The target is an exonuclease domain-containing protein from Rhodobacterales.

Target sequence: MKDGHQSPVFIDFEASSLSTVSWPIEVGLAWNAGKCVVVESKLIRPRPEWPEADWCPESQAIHGIMRSELDSANSADEVVDWLLETVAARPLVSDAPEFDQRWLDRLLGSPGPEIDDFDRAVWEAFSDGGNIKAGGLQRVYQFRAKEKAIHRAGDDAAVLCNSWIAGLGK

Starting minibinder sequence: GIPLHLFRNPKKHDEIIELMERVGPDDYPFVAEVIKEVLREQGEKLTPENKKKLEELLKKMEQ

Predicted complex (target, then binder):
């Protein structure tokens, strides 16, 4: 990418478990809108075909979302419409793309846009050859080293976005 | 540190090393520390060729 300064859309999910049949329960999006970081997130009312038995107490202990909160959440289709409109044609980036890609595809019901790996995207954008202030890689990882995972999709996506912005420098 | 998960997927090792080769000197101290940690913690996942590339990069960056 010629400029290397444009932020992608950072995406994170919370899910019923880490199993191969897990389903998404929350999606968060964050991006640099120029004047500010935008963070949007939605709980997801499960699709009927997603296996209820996969709801895992160990995962719940981490994200803190009660199963009953999903009963009043936006339908999966409403979340899909919002997500696709919000992301549009922008690249998606996450720090766990193998998991987040599976949850995105499951939410959509079909293969979704490719989610790039955060570290790959950072190293590509902040390596030599752009208009980025030198030392960007170090700034990204220094920011991330100070941040603690909150385990909620919007907040965790925002951490990635803010670390990317730290890499851009002043 | 945080970048160590870069080397958990062997299919991505070649790409990551190529990206490391493009790093500018201001990031050499940081990348040198990443390389040391990768060699210590992930060395068994590296091909001999990639291990040698990382060792050569490390020498360059610590000059």
């Amino acid at each position: 990418m010629k400029d290397g300064h444009q932020s992608p859309v950072f995406i994170d999910f919370e899910a019923s478990s880490l199993s191969t049949v897990s389903w998404p329960i929350e999606v968060g999006l964050a991006w640099n809108a120029g004047k500010c970081v935008v963070v949007e997130s939605k709980l997801i009312r499960p699709r009927p075909e997603w296996p209820e038995a996969d709801w895992c107490p160990e995962s719940q202990a981490i994200h803190g979302i009660m199963r009953s909160e999903l009963d009043s959440a936006n339908s999966a289709d409403e979340v899909v419409d919002w997500l696709l409109e919000t992301v549009a044609a922008r690249p998606l980036v996450s720090d766990a793309p193998e998991f987040d890609q599976r949850w995105l595809d499951r939410l959509l019901g079909s293969p979704g846009p490719e989610i790039d790996d955060f570290d790959r995207a950072v190293w590509e954008a902040f390596s030599d050859g752009g208009n980025i202030k030198a030392g960007g890689l170090q700034r990204v990882y220094q920011f991330r080293a100070k941040e603690k995972a909150i385990h909620r999709a919007g907040d965790d996506a925002a951490v990635l976005c803010n670390s990317w912005i730290a890499g851009l420098g002043k | 540190g945080i970048p160590l998960h870069l080397f958990r997927n062997p299919k991505k090792h070649d790409e990551i090393i190529e990206l490391m080769e493009r790093v500018g000197p201001d990031d050499y101290p940081f990348v040198a520390e990443v390389i040391k940690e990768v060699l210590r913690e992930q060395g068994e996942k590296l091909t001999p060729e990639n291990k040698k590339k990382l060792e050569e990069l490390l020498k360059k960056m610590e000059q």

The structures and binding effects described here may be plausible, but all are computed rather than measured.

What happens with H5K and L6F, when binder H5 hydrogen-bonds to target D119 and binder L6 rests against target D119 and W123? Predicted affinity rises, and this variant becomes the parent sequence. K5 forms a salt bridge and a backbone hydrogen bond with target D95, F6 lies against target D117, D119 and R120, and binder R22 pairs with target E124. A positive charge probably suits this acidic patch, though the trial cannot separate the two mutations.

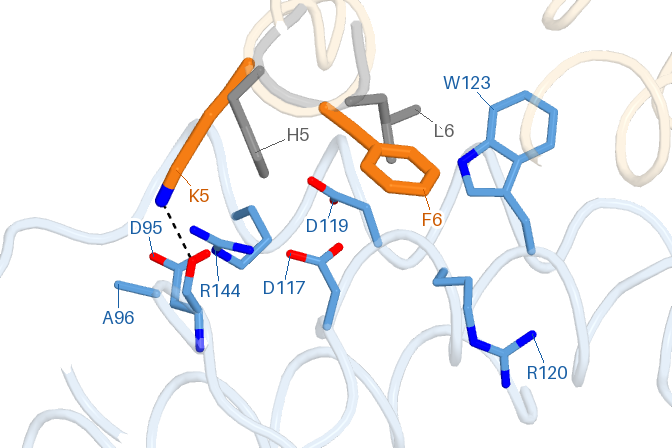
H5K and L6F near target D95, D117, D119 and R120, with old side chains gray, new ones orange and target residues blue. Each close-up shows one of several predicted models, with close polar atoms joined by dashes; the discussion ignores those that don't recur across predictions.

What does F30I do, given that the binder's ring contacts target L137, Q138 and Y141? Predicted affinity holds about steady, and the parent sequence stays. I30 keeps those neighbors and adds a backbone hydrogen bond to target Q138, suggesting that a branched hydrophobic side chain can stand in for the ring.

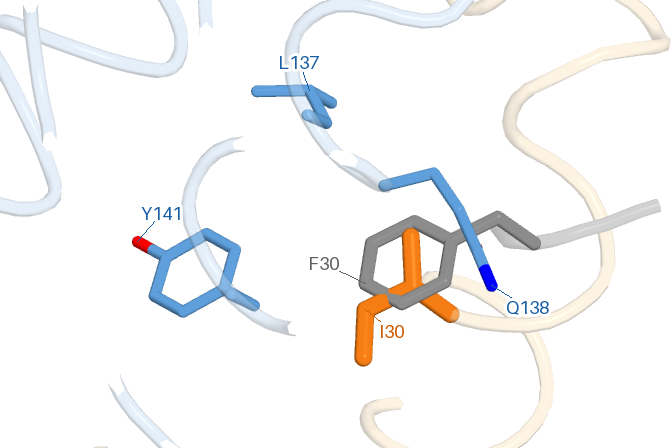
F30I beside target L137, Q138 and Y141.

How about F6L with L19K, where binder F6 touches target D117, D119 and R120, and binder L19 touches target W123 and E124? By the model, binding is about as likely as before, so neither is kept. L6 returns to target D119 and W123, while K19 retains its neighbors and forms a salt bridge with target E124. Binder R22 loses its own bridge to that glutamate, so one ion pair may simply replace another.

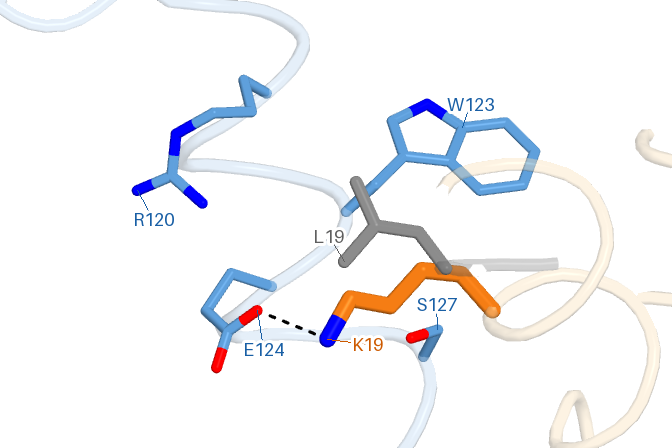
L19K among target R120, W123, E124 and S127.

What follows from F6N and M20P, which replace the binder's ring beside target D117, D119 and R120 and its methionine against target W123? Predicted affinity falls sharply, and the pair is dropped. The model cannot place this variant reliably. Proline may disrupt the binder's second helix, and asparagine offers less nonpolar surface; either could be responsible.

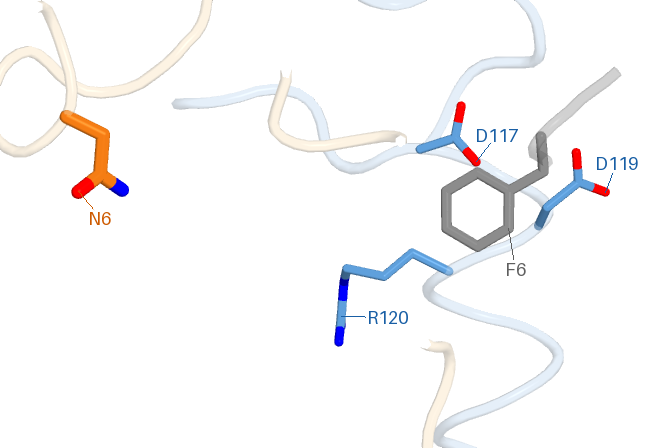
F6N near target D117, D119 and R120, with the variant laid onto the parent sequence's pose.

Binder M20 meets target W123, while D26 and D27, in the binder's third helix, meet the target's A134 and its G135 and L137, respectively. What comes of M20R, D26S and D27E? Together they are expected to reduce affinity and are set aside. R20 still meets the tryptophan, S26 makes only glancing contact, and E27 hydrogen-bonds to the target backbone from G135 to L137. Binder K5 loses its hydrogen bond to target D95, and binder E15 its salt bridge to target R120; these losses may outweigh the new bonds.

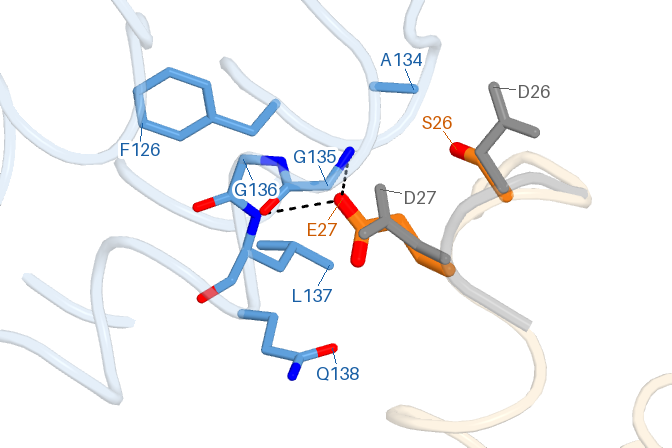
D26S and D27E along target A134 through Q138.

Do P3F and N9Q matter, with binder P3 against target Y141 and binder N9 just grazing target E98? Predicted affinity hardly moves, leaving the parent sequence in place. F3 only brushes target D119 and Q9 has no lasting partner, so neither position seems to contribute much.

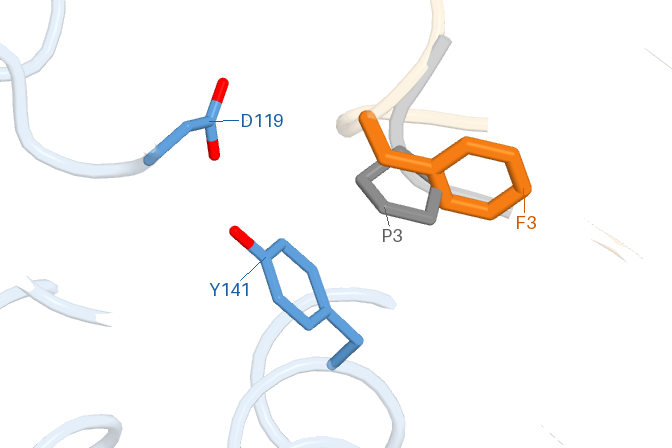
P3F with target D119 and Y141.

What about F6S and E15R, when binder F6 covers target D117, D119 and R120, and binder E15 forms a salt bridge with that arginine? The variant is less likely to bind, by the model, and is discarded. S6 hydrogen-bonds to both aspartates, but R15 puts a positive charge beside target R120. Repulsion, loss of the ring or both may cost more than those bonds return.

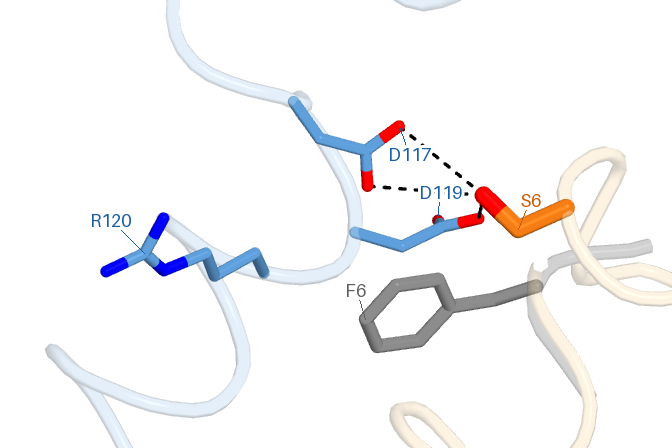
F6S facing target D117, D119 and R120.

Where do G1V, N9H and D27S lead, given that binder G1 skims target Y141 and A145, binder N9 skims target E98, and binder D27 sits against target G135 and L137? Predicted affinity falls, and none is retained. V1 has no steady contact, H9 remains marginal, and S27 scarcely reaches target L137. The shortened side chain at 27 is a plausible cause, though it is not tested alone.

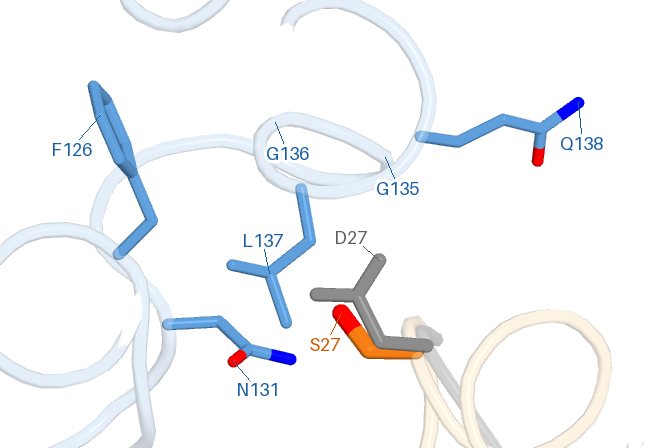
D27S near target G135, G136, L137 and Q138.

How does the binder respond to M20Y and D27Y, replacing its methionine on target W123 and its aspartate on target G135 and L137? The pair is expected to reduce affinity greatly, so the parent sequence stands. No dependable bound arrangement emerges. One or both rings may be too bulky for these sites.

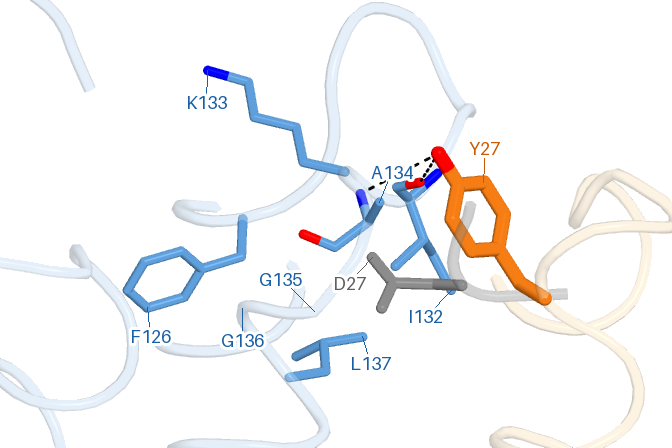
D27Y with target F126 and the stretch from I132 to L137.

What if F6L, L19K and F30I come together, changing the binder's contacts with the target's D117, D119 and R120, its W123 and E124, and its L137, Q138 and Y141, respectively? The combination is expected to enhance affinity and becomes the parent sequence. L6 meets target D119 and W123, K19 bridges to target E124, and I30 adds its backbone hydrogen bond to target Q138. Binder K5 also settles against target D117 and D119. These mutations made little difference when split between two trials, so small benefits may be adding up or depending on one another.

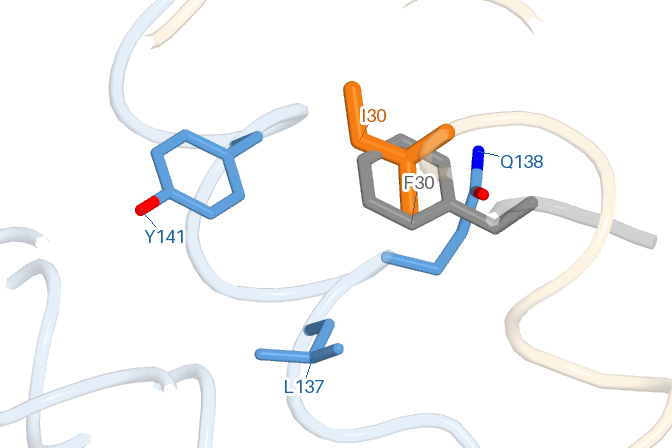
F30I against target L137, Q138 and Y141.

What should we expect from F7A and K12E, when neither binder residue has a steady contact with the target? By the model, binding becomes more likely, and both enter the parent sequence. The new residues also lack target partners, but binder L6 gains contact with target R120 and binder V34 with target W123, while binder E15 no longer sits close to the like charge of target E124. Some other contacts disappear, and any benefit is presumably indirect.

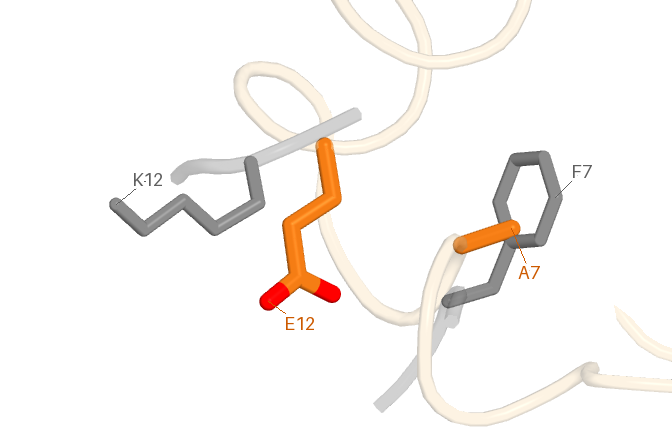
F7A and K12E, with no target residue close enough to be drawn.

Does I16L make a difference where the binder's second helix touches target W123? Predicted affinity is essentially unchanged, and I16 stays. Leucine reaches the same ring, which appears to accept either hydrophobic shape.

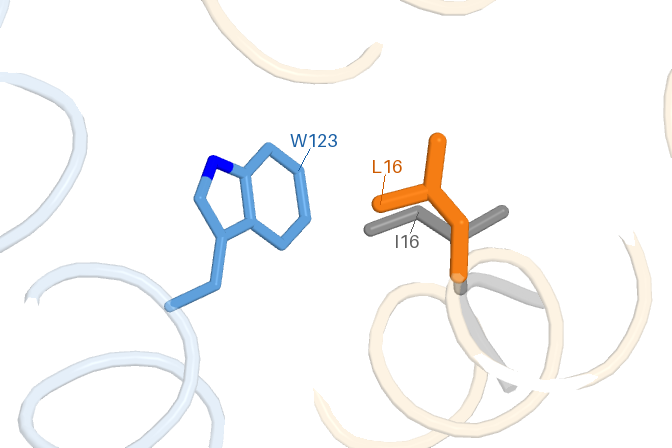
I16L next to target W123.

And R22Y with D26P, when binder R22 now pairs with target D128 and binder D26 leans on target A134? This variant is far less likely to bind, by the model, and is not kept. Its placement is uncertain. Removing the charge rules out the salt bridge, and proline may distort the binder's third helix, but their effects cannot be separated.

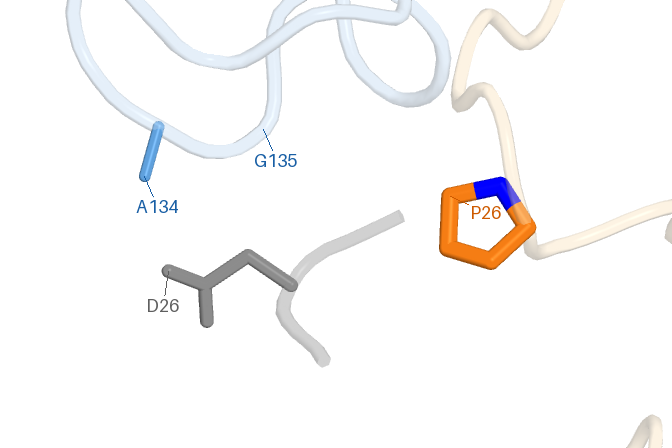
D26P near target A134 and G135, with the variant superimposed on the parent sequence's pose.

What does D27Q do alone, given that the binder's aspartate nestles against target G135 and L137 and hydrogen-bonds to the backbone of target G136, L137 and Q138? Predicted affinity falls steeply, so D27 remains. The model finds no trustworthy complex. A short, negatively charged side chain probably suits this run of backbone NH groups much better than a longer, neutral amide.

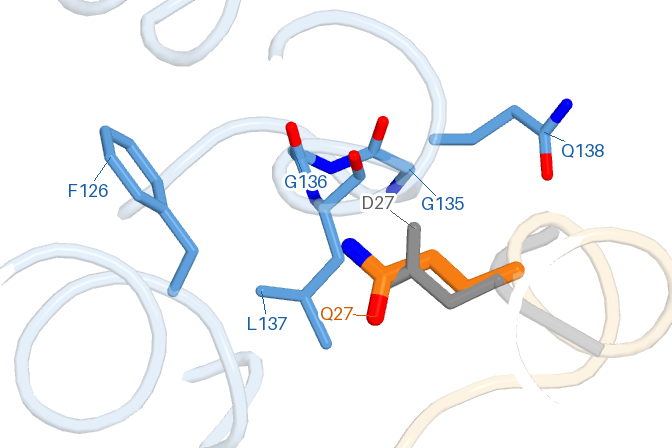
D27Q by target G135 through Q138, with the variant overlaid on the parent sequence's pose.

How does V38M fare, at a position in the binder's third helix with no lasting target contact? Predicted affinity rises, and M38 joins the parent sequence. Methionine has no steady target partner either, while binder D26 loosens from target A134 and binder V31 and V34 from target W123. The contacts do not explain this gain.

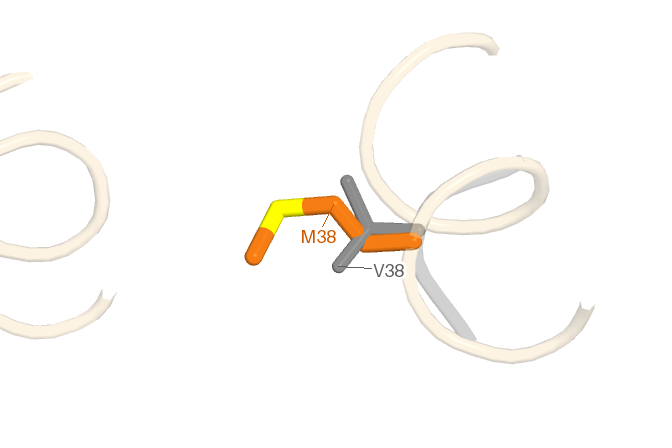
V38M, with no target residue near enough to show.

What results from I2H, I16Y and I30T, whose three binder isoleucines touch, in order, target Y141, target W123, and target L137, Q138 and Y141? They are expected to reduce affinity substantially and are left behind. H2 merely grazes target D119, Y16 stays on the tryptophan, and T30 loses target L137. Binder K5 also loses its salt bridge to target D119. Making these hydrophobic contacts more polar is a likely cause, though no single mutation can be blamed.

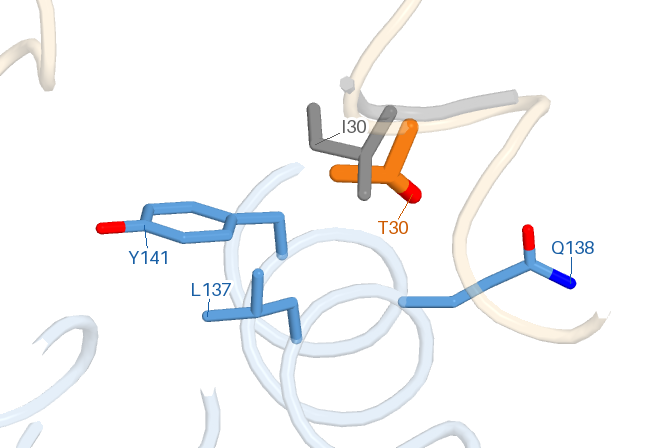
I30T alongside target L137, Q138 and Y141.

Binder K19 touches target W123 and S127 and bridges to target E124, binder D26 brushes target A134, G135 and Q138, and binder I30 contacts target L137, Q138 and Y141. What happens with K19L, D26E and I30F? Predicted affinity falls a long way, and the parent sequence is retained. L19 touches target W123 and E124, E26 reaches target A134, and F30 adds target W123. However, the salt bridge at 19 and the backbone hydrogen bond at 30 disappear, as do the contacts of binder I2 with target Y141 and binder P29 with target Q138. Those losses probably outweigh the additions.

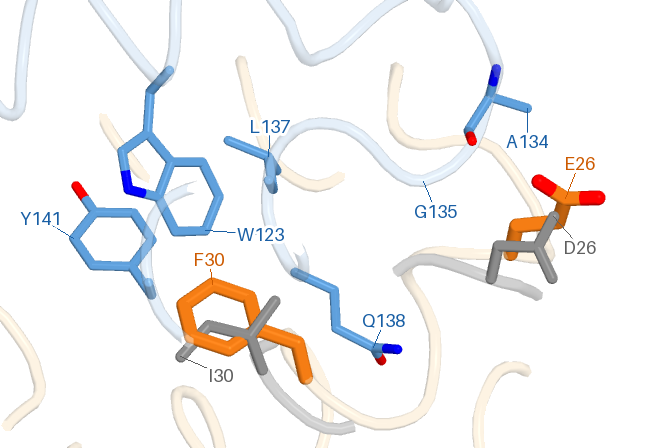
I30F and D26E among target W123, A134, L137, Q138 and Y141.

The best design overall is the parent sequence established by V38M. It carries H5K, F7A, K12E, L19K, F30I and V38M, and by the model it is far more likely to bind than the starting design.

Final sequence: GIPLKLARNPKEHDEIIEKMERVGPDDYPIVAEVIKEMLREQGEKLTPENKKKLEELLKKMEQ

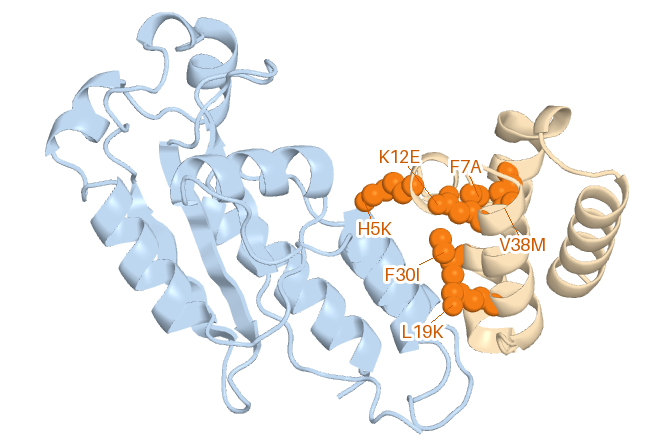
The whole final complex, with the target pale blue, the binder pale orange and side chains that differ from the start as orange spheres.

What, then, does this target want from a binder? The predictions favor aspartate at binder position 27, facing the backbone of target G136 to Q138. They favor nonpolar side chains around target W123, supplied by binder L6, M20 and I16 (or leucine there), and against target Y141, supplied by binder I2 and I30. They also favor lysines facing the target's acids: binder K5 near target D95, D117 and D119, and binder K19 near target E124, the latter in company with binder L6 and I30. Away from the contact surface, binder M38 and the pairing of A7 with E12 are preferred for less clear reasons.

The predictions argue most directly against replacing binder D27. On the evidence of combined mutations, they also discourage proline at binder positions 20 and 26, small polar residues at 6, polar replacements for the contacting isoleucines, and a positive charge beside target R120.